# Shaping a nanobody interface against an archaeal nucleotidyltransferase domain

The target was a nucleotidyltransferase domain-containing protein from Ignisphaera aggregans. The site spanned two of its loops and the neighbouring helices and strands, and the binder was a 124-residue nanobody.

Target sequence: MGKAKSAVESQREALKKVLEFVEEVQIKLRERGFIVREAYIVGSRARGDYTNESDTDIALVVDGVEELNILERLSLIKDILKPKIDVRIYSTKEWYSETSAWIKELKKEAKLLPIEK

Starting nanobody: QVQLQESGGGLVQAGGSLRLSCTVSGRISDDSVMGWFRQAAGKGREFVAAMYWSSGITYHTDSVKGRFTISKDSAKNTMYLQMNSLKPEDTAVYYCAHLRRRLGPYRASNYDNWGQGTQVTVSS

Backbone model:
């Protein structure tokens, strides 16, 4: 057995995988007529209270999904989902609507990911 | 299947306005998306604006945001594109299109039915 990964090493590896995943999502969603406007890390890896075993939680802000429910949104990318990456897709409208206490709390911890335009 | 007919195109000076109409024959289902695309000479069709028919939620490409407004009159089965502050780069053939499926509005190949197009020419 090798030595256990450091917390910094675990976070570096998680970030690399997330950036690759978000690039794949952008391509997939563009092919299907949707636009990823923003991507964020949220949850324990955004707050800094993660462990090596923590999933990486991602919030995607996507144009065009306003009339799709949560399951329909996930089905758009189900073939490229990764273990250890949890993704939630928000519409641009709901992300900026100021009406969701959940989204307001999420925004306090969210860390913006670089994405290609 | 629906059939689409655009009207309202023409020649206008920069800074001017036009209103395009798209009259639809047949039923527009509640889950339909109606879109406007344009094609300049030598280019592919590009997204301009779209609307979820039932909810009225709209999308616009960035270059027309604030200048173009998509709207509808459900009683007349008609979609509109109000184009204000027109620029020479808005010169194109404008098409209306219908998308029935749960696909995104931004991709032309998602749309099932197309009108014949109407020319908009904006002079300097």
């Amino acid at each position: 057995m090798g030595k256990a990964k450091s917390a910094v090493e675990s976070q570096r590896e998680a970030l690399k995988k997330v950036l690759e995943f978000v690039e794949e999502v952008q391509i997939k969603l563009r092919e299907r007529g949707f636009i990823v406007r923003e991507a964020y890390i949220v949850g324990s890896r955004a707050r800094g209270d993660y462990t090596n075993e923590s999933d990486t939680d991602i919030a995607l802000v996507v144009d065009g999904v306003e009339e799709l429910n949560i399951l329909e949104r996930l089905s758009l990318i189900k073939d490229i989902l990764k273990p250890k990456i949890d993704v939630r897709i928000y519409s641009t409208k709901e992300w900026y609507s100021e009406t969701s206490a959940w989204i307001k709390e999420l925004k306090k911890e969210a860390k913006l990911l670089p994405i290609e335009k | 299947q629906v059939q689409l007919q655009e009207s309202g195109g023409g020649l206008v000076q920069a800074g001017g306005s036009l209103r395009l109409s798209c009259t639809v024959s047949g039923r527009i289902s509640d889950d339909s998306v109606m879109g406007w695309f344009r094609q300049a000479a030598g280019k592919g069709r590009e997204f301009v604006a779209a609307m979820y028919w039932s909810s009225g939620i709209t999308y616009h490409t960035d270059s027309v945001k604030g200048r173009f407004t998509i709207s509808k009159d459900s009683a007349k089965n008609t979609m509109y594109l109000q184009m204000n502050s027109l620029k020479p780069e808005d010169t194109a053939v404008y098409y209306c299109a219908h998308l029935r499926r749960r696909l995104g509005p931004y991709r032309a190949s998602n749309y099932d039915n197309w009108g014949q197009g109407t020319q908009v020419t904006v002079s300097s």

Every verdict on binding came from scoring predicted structures, not from measurement. Numbering ran sequentially along each chain and followed no antibody scheme.

At the start, the binder's CDR2 faced the target's acidic loop around G64, E66 and E67. CDR3 also reached this loop and hydrogen-bonded to the target backbone from E31 to G33. Each round made replacements in the incumbent, the best design so far, and was judged against it.

## The CDR2 tyrosines and the CDR3 backbone contacts

In round 1, with Y59->W/N110->Q, the predicted complex seemed far more loosely bound. Y59 in CDR2 had rested against target G64 and E66 and hydrogen-bonded to E66, while N110 in CDR3 had bonded to the backbone of target R32. Tryptophan is bulkier and lacks the hydroxyl, and glutamine holds its amide one carbon farther out. Either could have spoiled the fit, but the variant could not be placed reliably on the target.

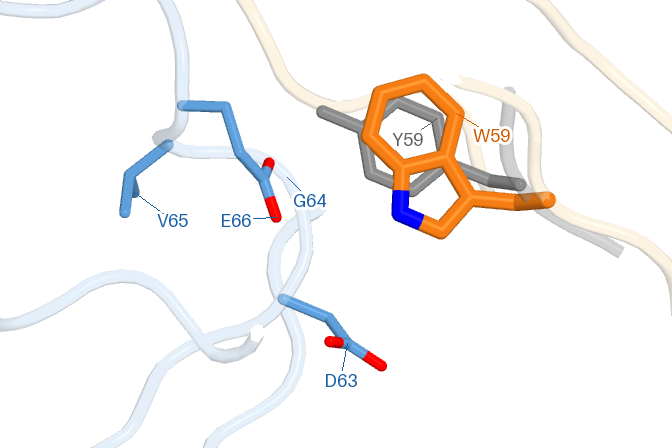
Y59->W beside target D63, G64, V65 and E66, with the old side chain gray, the new one orange and the target residues blue. Throughout, dashed lines are the polar contacts of just the one model drawn; the discussion ignores those that don't recur across predictions.

Given Y52->E/R102->A/G104->D/P105->E in round 2, binding was expected to be greatly diminished. Y52 in CDR2 had bonded to the backbone of target G64 and leaned on E67. In CDR3, R102 had formed a salt bridge with target E72, G104 had paired its backbone with target R32, and P105 had covered target G64. No dependable arrangement emerged, plausibly because three acids arrived and a positive charge left near an acidic surface.

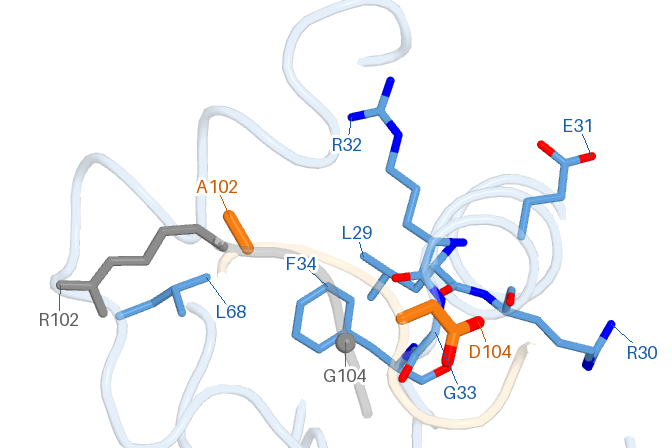
G104->D and R102->A, overlaid on the earlier pose, with target L29 to F34 and L68.

The G104->D/N110->G variant of round 3 was predicted to bind far less tightly than the incumbent. Both original residues had hydrogen-bonded to the backbone of target R32, and the variant's position was uncertain. Glycine permits turns and close approaches that aspartate may not have allowed at 104, while glycine at 110 removed the side-chain amide.

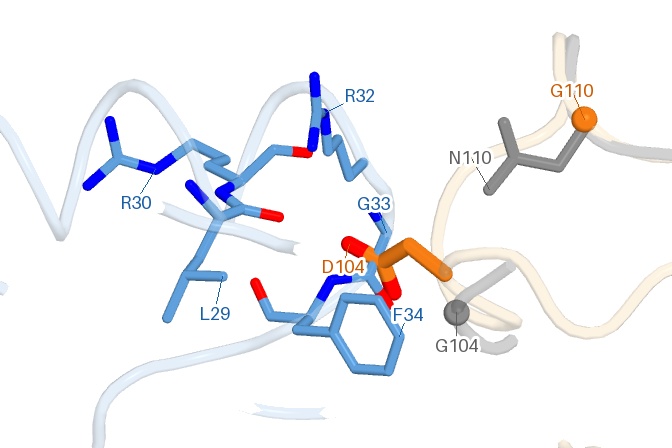
G104->D/N110->G, overlaid on the earlier pose, near target R32, G33 and F34.

Owing to Y52->K/Y59->R in round 4, the modelled complex weakened sharply. Positive side chains might have seemed natural partners for target E66 and E67, yet no convincing binding mode appeared. The tyrosines had supplied ring surfaces and well-placed hydrogen bonds, which flexible cations apparently could not replace together.

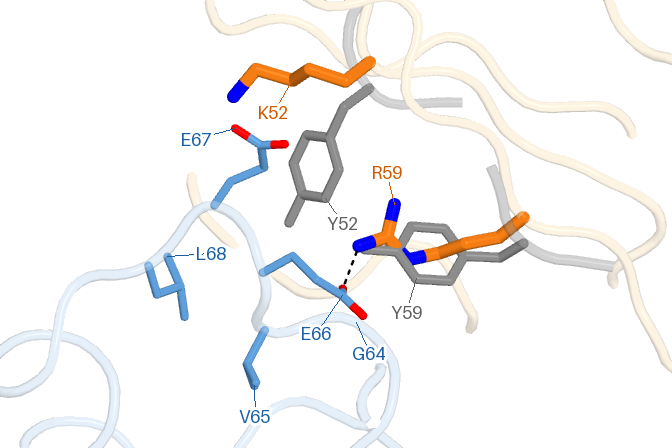
Y52->K/Y59->R beside the target loop from G64 to L68.

In round 5, the computed interaction between the target and the S55->T/P105->F variant suffered badly. S55 in CDR2 had hydrogen-bonded to target E67, and P105 had lain against target G64. The new contacts were unresolved. Phenylalanine may have crowded that spot or released a turn held by proline, although threonine's added methyl could also have contributed.

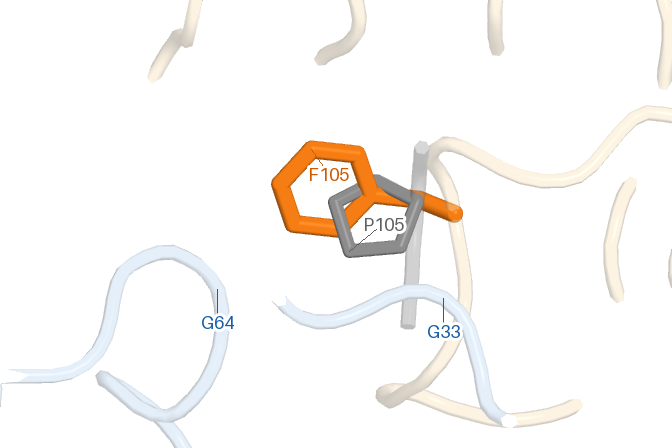
P105->F, overlaid on the earlier pose, with target G33 and G64.

With S55->Q/I57->Y/Y106->H/N110->L in round 6, the modelled complex seemed much more loosely bound. Y106 in CDR3 had nestled against target G33, I35 and D63, with a backbone hydrogen bond to G33 and another bond to D63. Histidine has a shorter reach, and leucine at 110 has no amide to offer target R32. The CDR2 replacements also added bulk beside target E66 and E67. Without a trustworthy structure, these explanations stayed tentative.

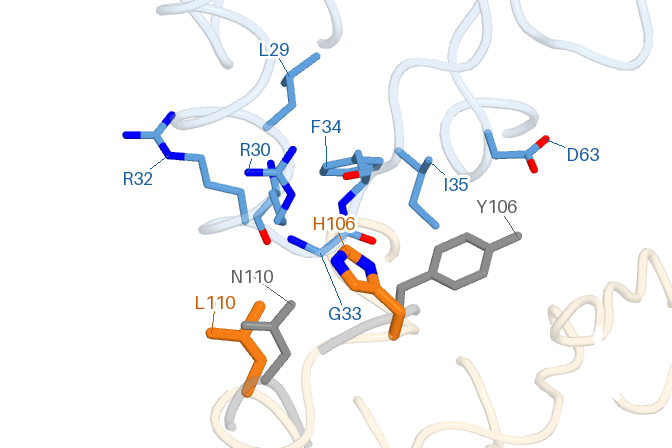
Y106->H and N110->L, overlaid on the earlier pose, near target R32, G33, I35 and D63.

## Around the target's acidic loop

Given Y52->A/I57->V in round 7, the expected binding was diminished. A52 still touched target E67 and V57 still touched target E66, but the bond from position 52 to the target G64 backbone disappeared. The nanobody shifted, and its R102 and R107 lost their bonds to the backbones of target E67 and E31, respectively. Shrinking two CDR2 side chains thus appeared to unsettle CDR3 as well.

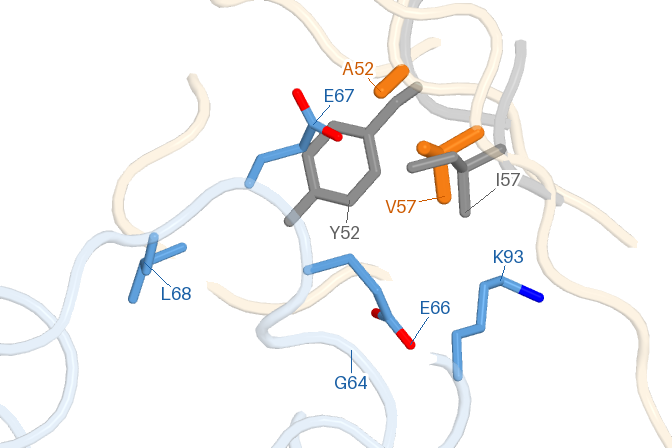
Y52->A/I57->V with target G64, E66, E67, L68 and K93.

The Y52->R/Y59->E/R102->K/Y106->T variant of round 8 was predicted to hold the target far less tightly than the incumbent. Its placement was unreliable. Glutamate at 59 would have faced the like charge of target E66, and threonine at 106 gave up the ring that met target I35. Lysine preserved the charge at 102, but perhaps not arginine's ability to engage target E72 and the E67 backbone at once.

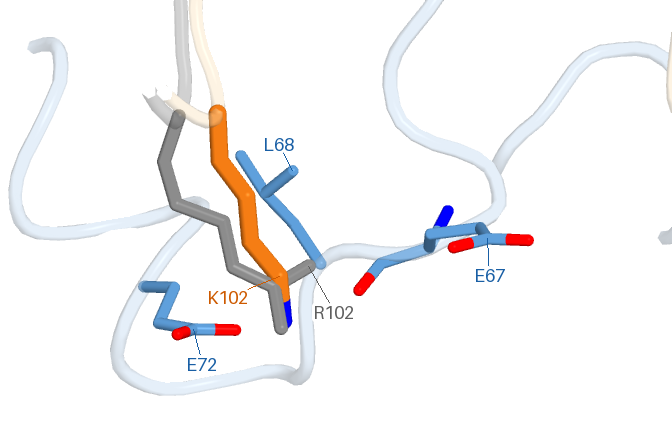
R102->K, overlaid on the earlier pose, with target E67, L68 and E72.

Owing to D31->S/V33->T/Y52->L/R107->L in round 9, the predicted complex strengthened, and this variant became the incumbent. In CDR1, where neither original residue had made steady contact, S31 grazed target E67 and T33 remained uninvolved. L52 kept the packing against target E67 without the bond to G64, so that bond was evidently dispensable here. L107 lay against target R32, whereas arginine had touched and bonded to target E31.

Elsewhere, the binder's framework D62 gained a salt bridge to target R37, Y106 bonded to the same arginine, and Y59 reached target D63, while S55 lost its bond to target E67. These gains, or the removal of an acid near E67, may have helped, but no replacement could be credited alone.

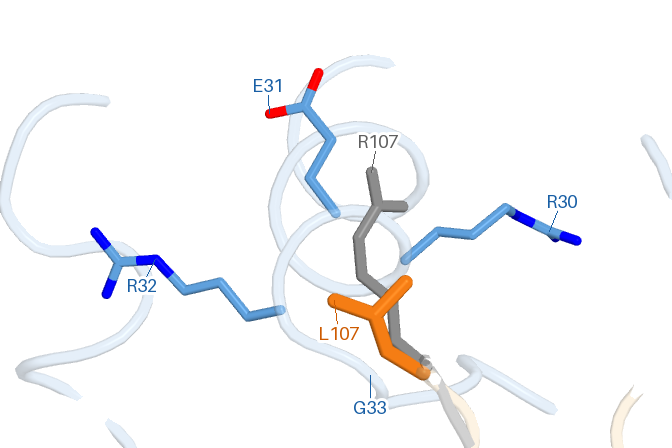
R107->L beside target R30, E31, R32 and G33.

## The CDR3 tip and its base

In round 10, the predicted interaction between the target and the Y59->W/R102->G/P105->L/Y106->D variant suffered heavily. Glycine removed the side chain that had paired with target E72, and aspartate put an acid where tyrosine had bonded to target D63. Two residues covering target G64 also grew. Lost attraction, repulsion and crowding were all plausible, though the structure was too uncertain to distinguish them.

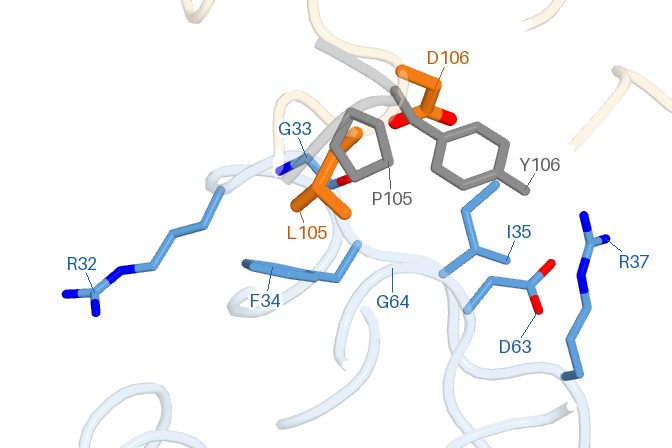
Y106->D and P105->L, overlaid on the earlier pose, near target G33, I35, R37, D63 and G64.

With G104->V/P105->I/Y106->N/L107->Q in round 11, the computed complex seemed far more loosely bound. These consecutive residues had fitted against target R32, G33, I35, D63 and G64, and their successors found no clear seat. Valine and isoleucine favor extended backbones and may have distorted the glycine-proline turn, while asparagine offered much less surface than tyrosine.

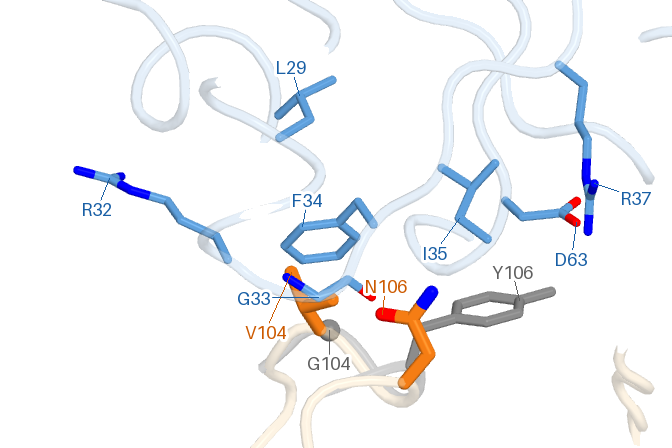
Y106->N and G104->V, overlaid on the earlier pose, near target R32, G33, I35, R37 and D63.

Given L99->K/R100->S in round 12, binding was expected to improve, and both replacements were carried forward. Neither original residue, at the base of CDR3, had touched the target steadily. K99 now brushed target E67, and S100 made no lasting contact. Binder R102 gained packing against target L68, but framework K65 came near the like-charged target R37. The contacts of Y59 with target D63, Y106 with target R37 and L107 with target R32 faded. These mixed changes did not explain the gain.

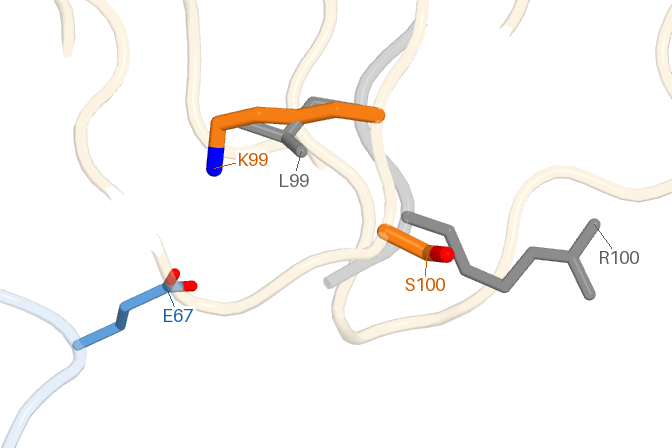
L99->K/R100->S with target E67.

## Side-chain shape across CDR2 and CDR3

The L52->I/R101->P/R102->T/L107->P variant of round 13 was predicted to bind much less tightly than the incumbent. L52 had rested on target E67, R101 had skimmed it, and L107 had only grazed target R30 to G33. R102 had engaged target E67, L68 and E72, a span probably beyond threonine. The two prolines may also have bent CDR3, but no reliable structure showed this.

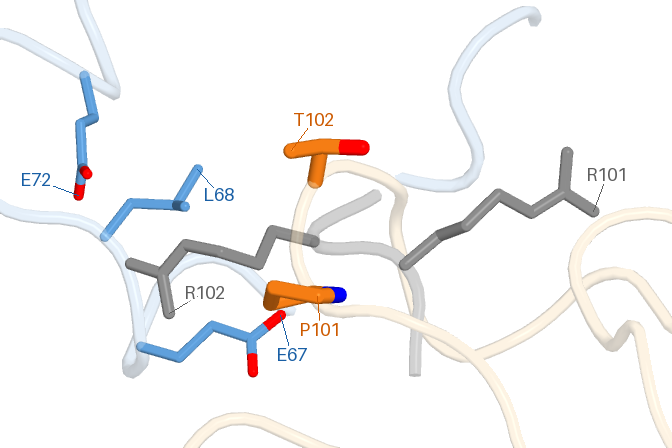
R102->T and R101->P with target E67, L68 and E72.

Owing to L52->F/Y106->F in round 14, the modelled complex weakened. F52 touched target E66 as well as E67. F106 kept the backbone bond to target G33 and added packing against F34 and G64, but lost the hydrogen bond to D63. Binder Y59 also gained contacts with target D63 and G64. Broader contact was therefore not enough, perhaps because D63 lost its hydroxyl partner, although the effect of F52 could not be separated.

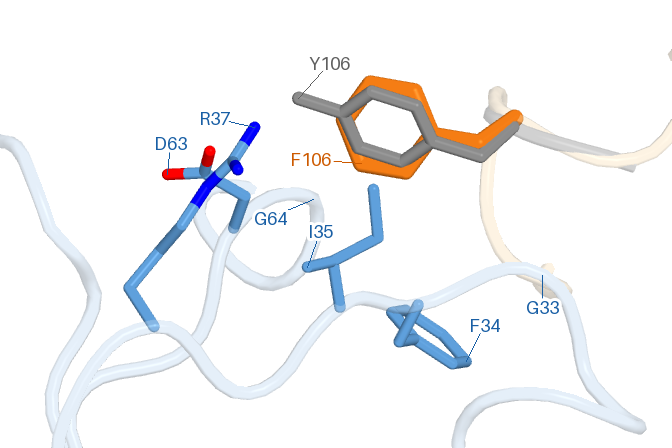
Y106->F among target G33, F34, I35, R37, D63 and G64.

In round 15, the computed interaction between the target and the Y59->F/G104->N/P105->V/L107->N variant suffered severely. Phenylalanine lacked the hydroxyl for bonding to target E66, the glycine-proline pair facing target R32 and G64 was gone, and the lightly engaged position 107 turned polar. The nanobody had no well-defined position, consistent with a disturbed turn, a lost polar anchor or both.

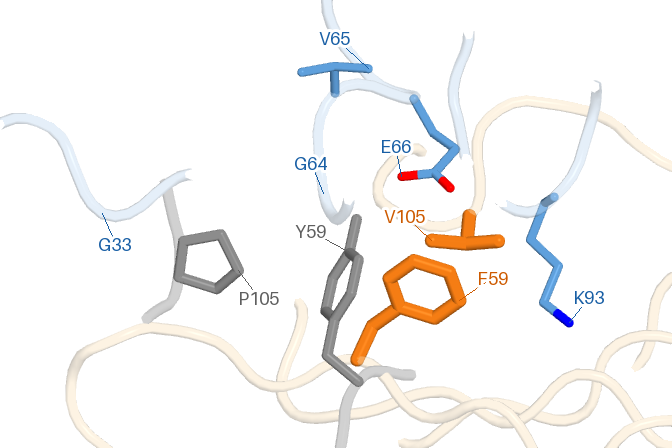
Y59->F and P105->V near target G33, G64, V65, E66 and K93.

## The interface as a whole

The best design came from round 12 and carried D31->S/V33->T/Y52->L/L99->K/R100->S/R107->L. Its interface was confidently modelled, and its predicted binding was far better than that of the starting nanobody.

Final sequence: QVQLQESGGGLVQAGGSLRLSCTVSGRISDSSTMGWFRQAAGKGREFVAAMLWSSGITYHTDSVKGRFTISKDSAKNTMYLQMNSLKPEDTAVYYCAHKSRRLGPYLASNYDNWGQGTQVTVSS

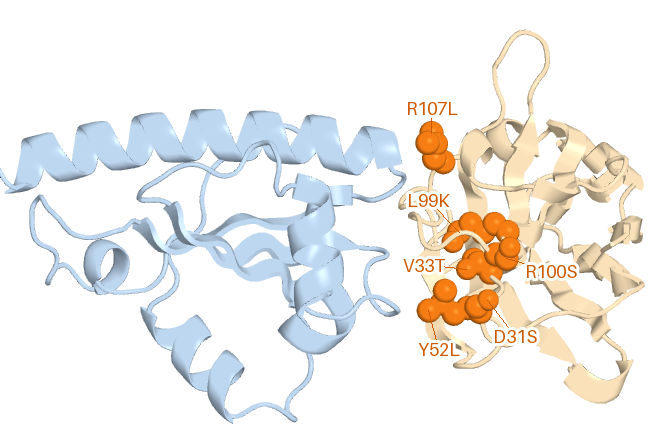
The whole final complex, with the target pale blue, the binder pale orange and the side chains that differ from the start as orange spheres.

The predictions favored tyrosines at binder positions 59 and 106, each combining ring packing with a hydrogen bond to a target acid, E66 and D63 respectively. They favored arginine at 102 to span target E67, L68 and E72, and a compact G104-P105 pair against target R32 and G64, with N110 also bonding to the R32 backbone. Aliphatic L52 packed against target E67, and I57 against target E66 and K93, while framework D62 paired with target R37. Positions 31, 33, 52, 99, 100 and 107 left room for change.

The predictions disfavored combinations that put acids or bulk into the CDR3 tip, charged the CDR2 packing positions, shortened R102 or stripped the hydroxyl from Y59 or Y106. Because every round combined replacements, these preferences for individual positions remained inferences.